# Shaping a nanobody against GL11784

The target is GL11784, from the pseudoobscura subgroup, possibly a single domain of it: MPNRAETRVKKEFEQFIGFEEIGGQCSIKIEVVNGQWSWLRGEITGPADTPYEGGNFVLDIKVPDSFPFNPPKVRFLTRVWHPNVSSETGAFSERLLNDSWVVATSLRAFLLSLQVWLSAAEPDYIEDREVGLQFKEHQDVFQLTAKHWTNAYAGGSHTVPGCDAKIQDLRELNTSIDEHGARLILSKENWDLEKAADSMFG

The starting nanobody, numbered sequentially like the target: QVQLQESGGGLVQPGGSLRLSCIASGRTSSLNSVGWFRQVPGKERTFVSGIGLADGSTYYVNSVKGRFTISRDRAKNTVYLQMNSLKPEDTAVYYCAADDLETLGVYWGQGTQVTVSS

Predicted structure:
Amino acid sequence: MPNRAETRVKKEFEQFIGFEEIGGQCSIKIEVVNGQWSWLRGEITGPADTPYEGGNFVLDIKVPDSFPFNPPKVRFLTRVWHPNVSSETGAFSERLLNDSWVVATSLRAFLLSLQVWLSAAEPDYIEDREVGLQFKEHQDVFQLTAKHWTNAYAGGSHTVPGCDAKIQDLRELNTSIDEHGARLILSKENWDLEKAADSMFG
Amino acid sequence: QVQLQESGGGLVQPGGSLRLSCIASGRTSSLNSVGWFRQVPGKERTFVSGIGLADGSTYYVNSVKGRFTISRDRAKNTVYLQMNSLKPEDTAVYYCAADDLETLGVYWGQGTQVTVSS
């Protein structure tokens, strides 16, 4: 007996083949993990003219048994620097998902909405305090950080001068942290090496 | 097409009970599930409870869990929401909604007012 959510997901895949291309490149993609219709793997491309441009972001999507009345839960498996996503866990804001779900609820529309939110973060739904503060008060640093993370984790082609050198400098000061740990600390301290070093030892 | 009609709303004191009904008519064979939503003026509709029409599975938001019970009568094409221990915060217009597997759309009723006040 297929459950209600599984039946709905299967019907959506009949009308949507699991991907959409723009200009010959896949803009969104979705697939079922291990034949489990409650567990989906999504991919969205970073929108043009954003720090996410050229990036491919892999999503873990858990469809609740209450679907379609409640939204899926979403985690970015590809690390991303974004105000509505936890920089530490990749969790996308559940408050934003819940508050927005009353609108057209197809899985296709849902993935497109995540892509739109990459272009236009929701300032009332900050999921990460440090990213949100940087977004509001240090926009130039936010753009640099988001672009650097896209290059480091999502396959973006934008080089951001100076970030790798600061990462290496911080790791020389503390040889027990890995590259990601250093990047996270520096990102949170607005790439101020002295403040980042102080936060490790304070 | 599918038509949904709510009934059973009204005025009740805190701690009281009401039973809402949602009657489905028309081409109902492709309906997958029914949900109850509520809306306070000036706010968006929010999900309250849902039931799967084939498997009978139920779901409740935390704020009503233990107080509200959703059920169905297949013979009457009716879904019920038994609301017990009502609070002023439950005051809203209650809508039923049904998702349709043929259109992948959602049908809405016209709503029924529930008012909880002393």

All structures and binding effects here are computed estimates that no experiment has tested.

## The CDR loops at target Arg4 and Phe69

Once N32G/V34I is introduced in the first trial, the nanobody is predicted to become a far weaker binder. In the starting design, its Asn32 rests against target Arg4 and hydrogen-bonds to that residue's backbone, while its Val34 only grazes target Phe69. Glycine has no side chain to offer Arg4, but the variant cannot be placed reliably on the target, so the cause is uncertain.

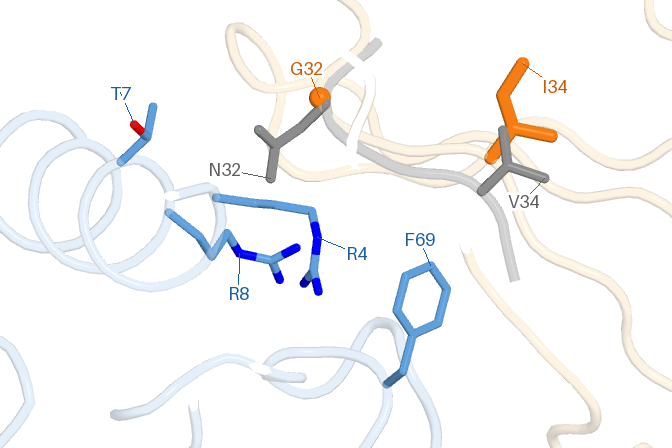
N32G/V34I near target Arg4 and Phe69, with old side chains in gray, new ones in orange and target residues in blue. These views use one predicted model apiece and draw its polar contacts as dashes; the discussion ignores those that don't recur across predictions.

Next comes S33E/D55T/L101I, whose modeled effect is to reduce binding sharply. Binder Ser33 originally touches target Arg4 and Phe69, Asp55 skims the target's N-terminal stretch, and Leu101 lies against target Thr7, Arg8 and Lys11. No dependable complex emerges. Glutamate might pair with the arginine, but its charge could be costly beside a phenyl ring.

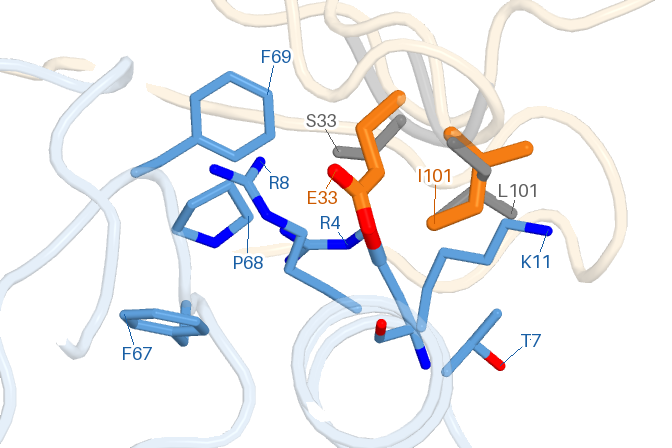
S33E and L101I with target Arg4, Thr7, Arg8, Lys11 and Phe69.

For G35R/D99P/L101I, the predicted affinity declines steeply. Proline removes the salt bridge from binder Asp99 to target Arg8, and arginine puts a long, charged side chain where binder Gly35 just brushes target Phe69. Either could explain why the model finds no convincing fit.

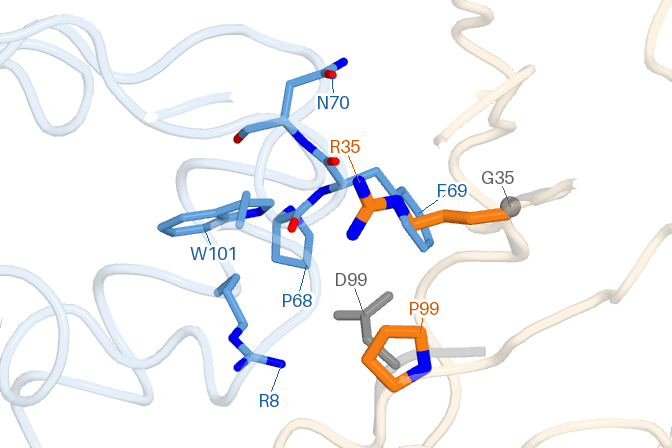
D99P and G35R, overlaid on the starting pose, with target Arg8, Pro68 and Phe69.

In the models, S33Q/L101I appears to boost binding greatly, and it becomes the current lead. Gln33 keeps serine's contacts and reaches further, hydrogen-bonding to target Arg4 and the backbone of target Phe67. Ile101 meets the same three residues as leucine did, while binder Ala97, Asp99 and Val106 all gain contact with target Phe69. The new bonds suggest that the neutral, longer glutamine matters, though the two mutations are not tested separately.

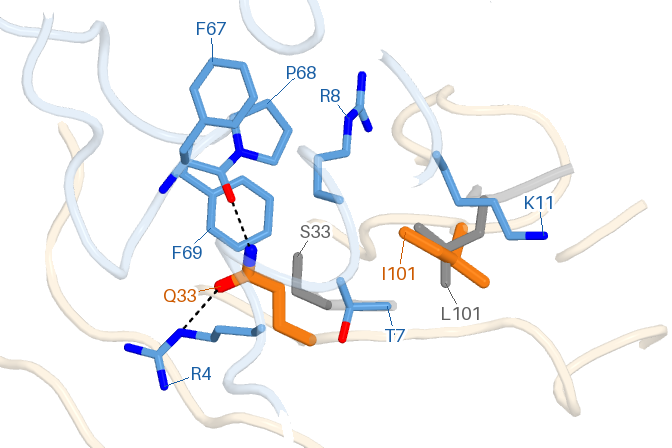
S33Q and L101I with target Arg4, Thr7, Arg8, Lys11, Phe67 and Phe69.

With G35Y/I101E added to the current lead, the nanobody is expected to bind far more weakly, and its placement becomes uncertain. Tyrosine may crowd target Phe69, which binder Gly35 lightly touches. Glutamate looks like a match for target Arg8 and Lys11, but it gives up the nonpolar surface that Ile101 probably sets against their hydrocarbon stems.

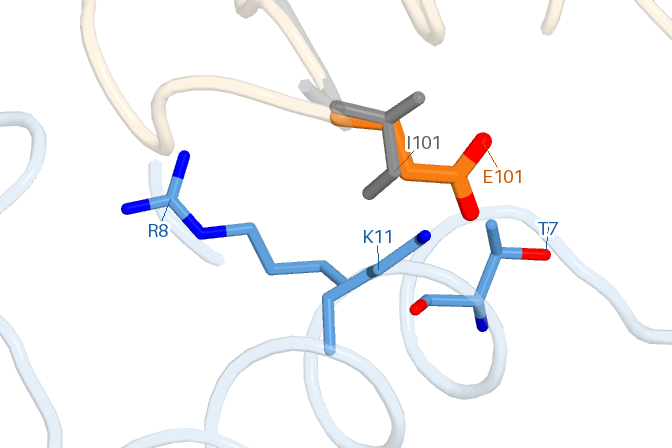
I101E, overlaid on the lead's pose, with target Thr7, Arg8 and Lys11.

What G35D/D55L/D100N does to predicted binding is cut it severely. All three binder positions make only glancing contacts in the current lead, with target Phe69, Asn3 and Arg8 respectively, and the variant has no trustworthy pose. Burying aspartate beside Phe69 could be the problem, as could removing two negative charges near a basic surface.

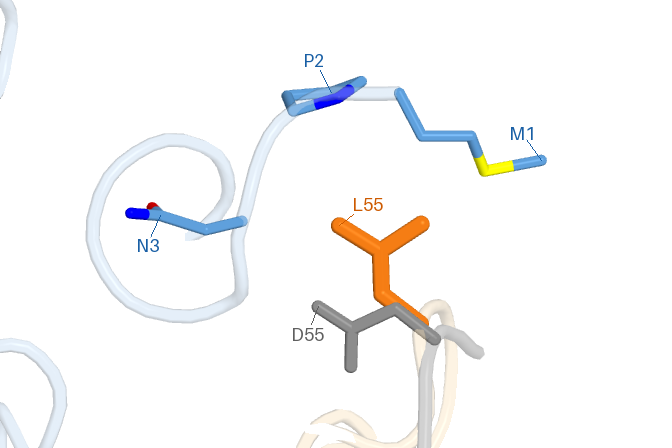
D55L, overlaid on the lead's pose, with target Met1, Pro2 and Asn3.

For N32D/V34I/A98G, the computed affinity improves, and all three mutations pass into the current lead. Asp32 trades asparagine's backbone hydrogen bond for a salt bridge with target Arg4, while Ile34 and Gly98 only brush target Phe69. Nearby, binder Gln33 exchanges its earlier hydrogen bonds for one to the backbone of target Ser66, and binder Ser57 loses a bond to Arg4. The charge pair is the most plausible source of the gain, although no variant isolates it.

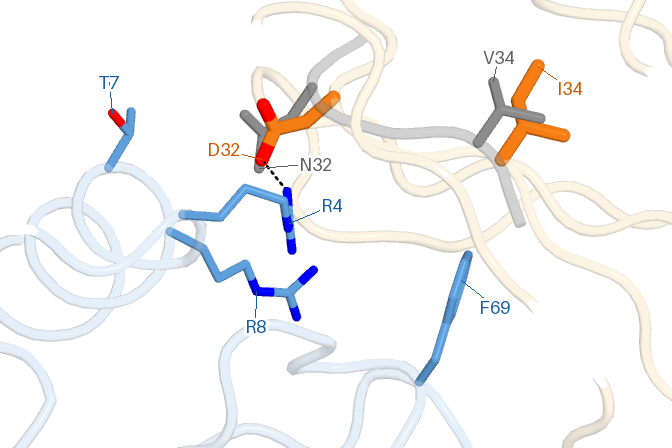
N32D and V34I with target Arg4, Arg8 and Phe69.

## Binder positions 33 and 101 and the CDR2 edge

Q33A/I101L appears to compromise modeled binding badly. Ala33 still touches target Arg4 and Phe69 but no longer reaches Ser66, whereas Leu101 keeps isoleucine's partners. Binder Tyr59 loses contact with Arg4, and binder Ala97 with Phe69. Two new links, from binder Asp99 to target Arg4 and from Tyr59 to the backbone of target Asp65, evidently do not compensate. Alanine may leave too much space unfilled.

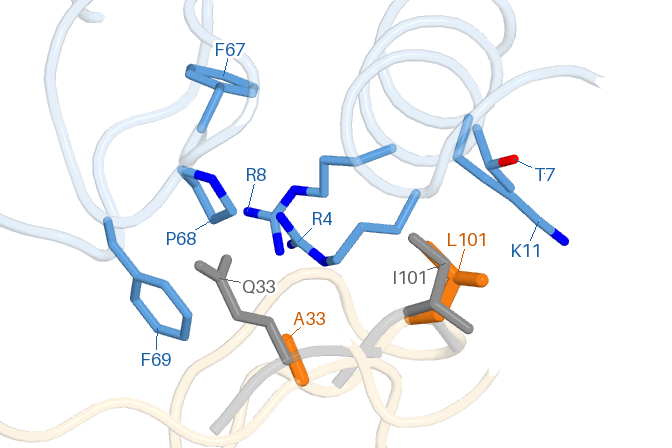
Q33A and I101L with target Arg4, Thr7, Arg8, Lys11 and Phe69.

Once Q33A/I34V/I101L is introduced, the prediction is again for a far weaker binder. The contacts shift much as in the previous trial, and Leu101 now touches only target Arg8. Valine at 34 grazes target Phe69 just as isoleucine does, so restoring it offers no evident remedy.

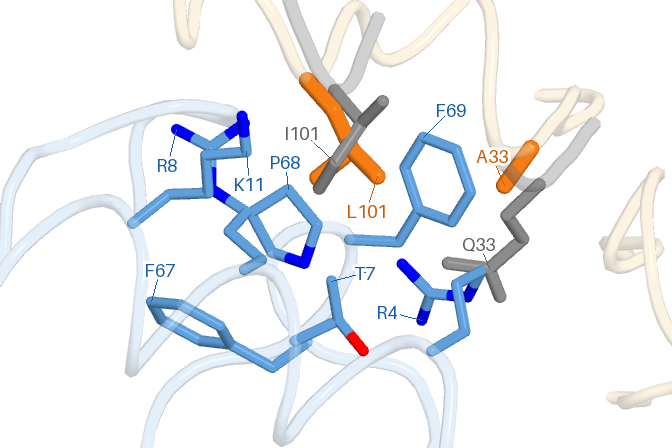
Q33A and I101L with target Arg4, Arg8, Lys11 and Phe69.

The computed effect of G35S/G52S/Y59S is a large drop in binding, with no settled position on the target. In the current lead, the ring of binder Tyr59 spans target Arg4, Asp65 and Ser66, a surface serine is too small to cover. The other two mutations add side chains at glycines close to target Phe69 and Arg4, where room may be scarce.

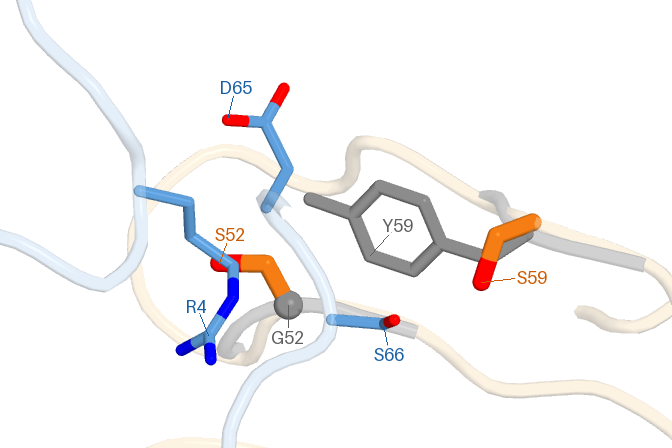
Y59S and G52S, overlaid on the lead's pose, with target Arg4, Asp65 and Ser66.

For D55W/I101L, the predicted affinity holds roughly steady, and the current lead stays. Trp55 picks up target Met1, where aspartate only skimmed Arg4. Leu101 keeps target Thr7 and Arg8 but loses Lys11, and binder Asp99 adds a salt bridge to Arg4. Unless tryptophan masks a loss, leucine is acceptable at 101, which points toward Q33A as the main liability in the two alanine variants.

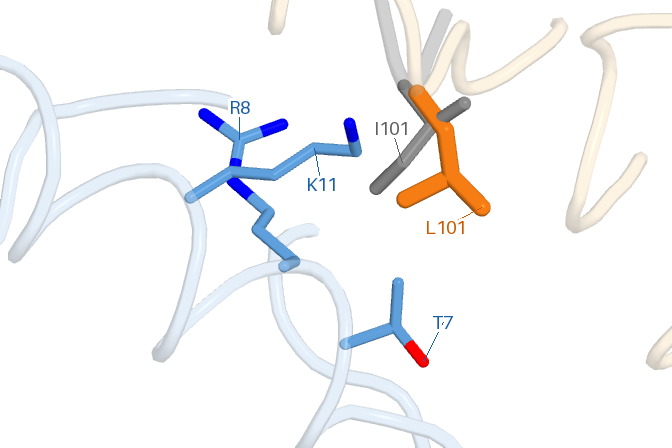
I101L with target Thr7, Arg8 and Lys11.

## CDR3 and its neighbors around target Arg8 and Phe69

Q33I/A97Q/L104R appears, by prediction, to weaken binding drastically. Binder Leu104 normally lies along target Arg8 and Lys11, with its backbone hydrogen-bonded to Arg8, and an arginine there would face two like charges. Glutamine also enlarges binder Ala97 right against target Phe69, and isoleucine cannot make Gln33's side-chain hydrogen bond. Without a reliable complex, these costs cannot be separated.

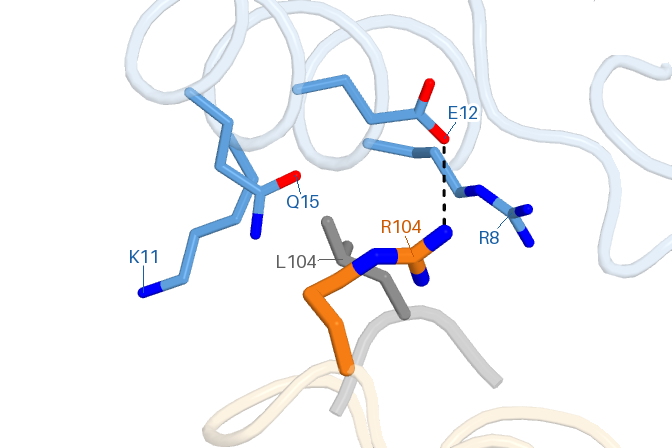
L104R with target Arg8, Lys11, Glu12 and Gln15.

Once Q33L/D55G/G105D is introduced, the modeled binder is neither noticeably tighter nor weaker, so the current lead is kept. Leu33 touches target Arg4 and Phe69 but gives up Ser66 and its hydrogen bond. Gly55 and Asp105 make no lasting contact, binder Tyr59 leaves Arg4, and binder Asp99 gains a salt bridge to it. Set beside the alanine results, this suggests that filling the space at 33 matters more than the hydrogen bond.

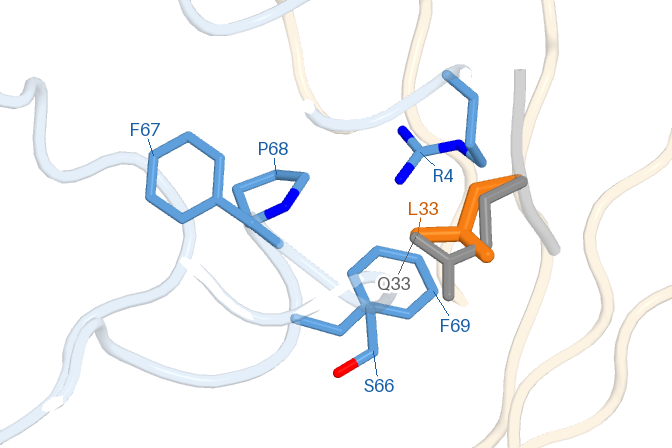
Q33L with target Arg4, Ser66 and Phe69.

What G52S/Y59G/A97M does to expected binding is reduce it heavily, leaving no credible docked structure. Glycine strips away the binder Tyr59 ring that covers target Arg4, Asp65 and Ser66. Methionine may overfill the spot where Ala97 meets target Phe69, and Ser52 again adds bulk near Arg4.

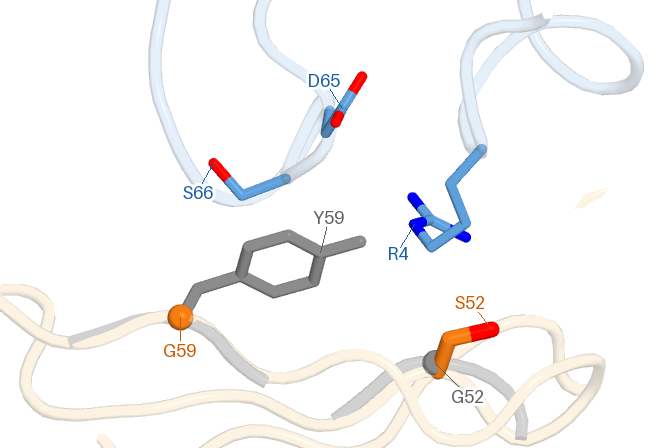
Y59G and G52S, overlaid on the lead's pose, with target Arg4, Asp65 and Ser66.

For A97G/D99R/L104I, the computed affinity falls a long way, and the pose is again unresolved. The clearest suspect is the charge reversal at binder Asp99, which replaces the salt bridge to target Arg8 with likely repulsion. Gly97 also removes a methyl group from beside target Phe69, and Ile104 reshapes the side chain lying on target Arg8 and Lys11.

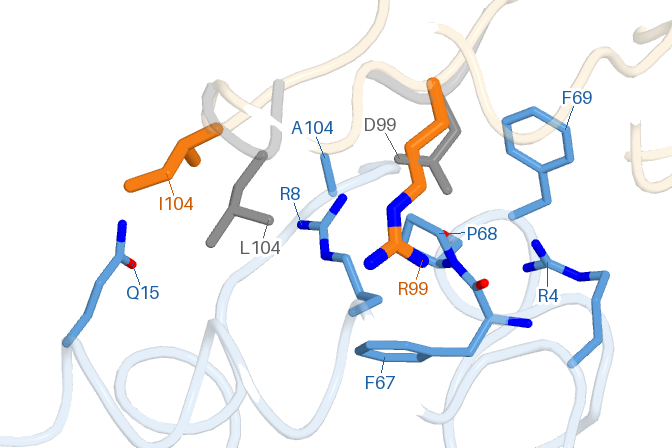
D99R and L104I, overlaid on the lead's pose, with target Arg4, Arg8, Pro68 and Phe69.

## Binder position 106 at target Val103 and Ala104

In the models, G35F/V106F appears to compromise binding severely. Binder Val106 sits against target Val103 and Ala104, a nonpolar patch that may lack room for a ring, and the variant finds no secure placement. This is also another loss for a variant that replaces binder Gly35, though that mutation always comes with others.

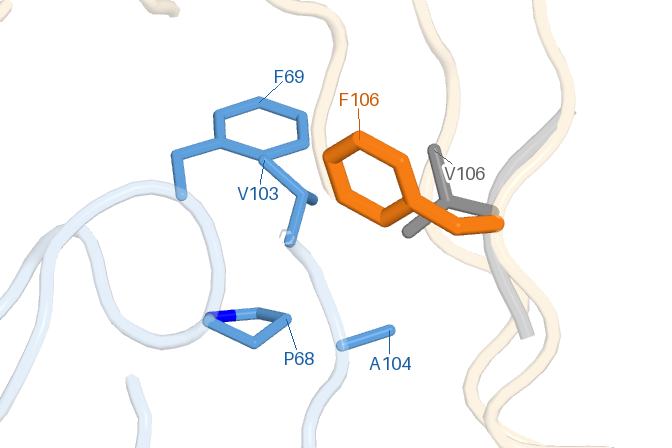
V106F, overlaid on the lead's pose, with target Phe69, Val103 and Ala104.

With G52S/V106L, the nanobody is predicted to become a far weaker binder. Ser52 grazes target Arg4 as glycine did, while Leu106 keeps target Val103 and swaps Ala104 for Phe69. Binder Tyr59 loses Arg4, although Asp32 and Asp99 engage it more. These modest shifts do not readily explain so large a drop.

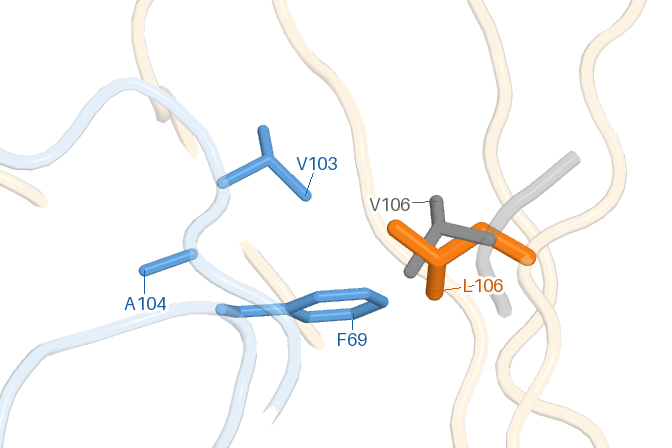
V106L with target Phe69, Val103 and Ala104.

## What GL11784 wants from a binder

The best design carries N32D/S33Q/V34I/A98G/L101I. It is predicted to bind far better than the start, with moderate confidence in the modeled interface: QVQLQESGGGLVQPGGSLRLSCIASGRTSSLDQIGWFRQVPGKERTFVSGIGLADGSTYYVNSVKGRFTISRDRAKNTVYLQMNSLKPEDTAVYYCAGDDIETLGVYWGQGTQVTVSS

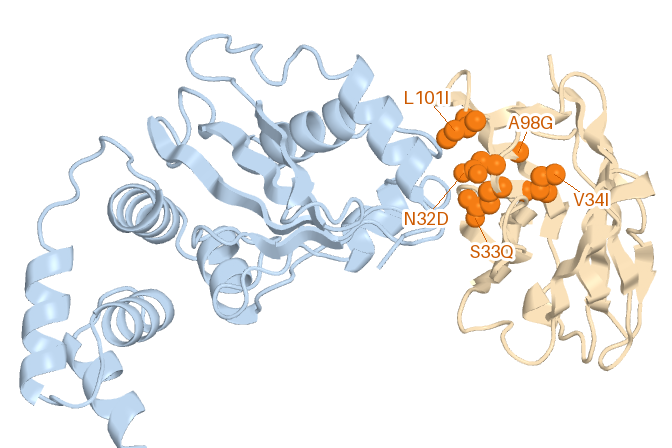
The final complex, with the target in pale blue, the binder in pale orange and side chains that differ from the start as orange spheres.

The predictions favor acidic partners for the target's arginines: binder Asp32 for Arg4 and Asp99 for Arg8. Along the helix bearing target Thr7, Arg8 and Lys11, they favor aliphatic side chains, with isoleucine or possibly leucine at binder position 101 and leucine at 104. Position 33 seems to need a medium-sized, uncharged residue between target Arg4 and Phe69, with glutamine preferred over serine or alanine and leucine apparently comparable. The binder's Tyr59 ring covers the neighboring Asp65 and Ser66 of the target.

Target Phe69 is the nonpolar center, surrounded by binder Phe37, Phe47 and Ala97, while binder Val106 and Trp108 meet target Val103. The models favor keeping this region snug, with glycine at binder positions 35 and 52 and no added bulk at 97 or 106. Position 55 looks permissive. They argue against positive charge facing Arg8 and against shrinking Gln33 or Tyr59, though each of these preferences is inferred from mutations made in combination.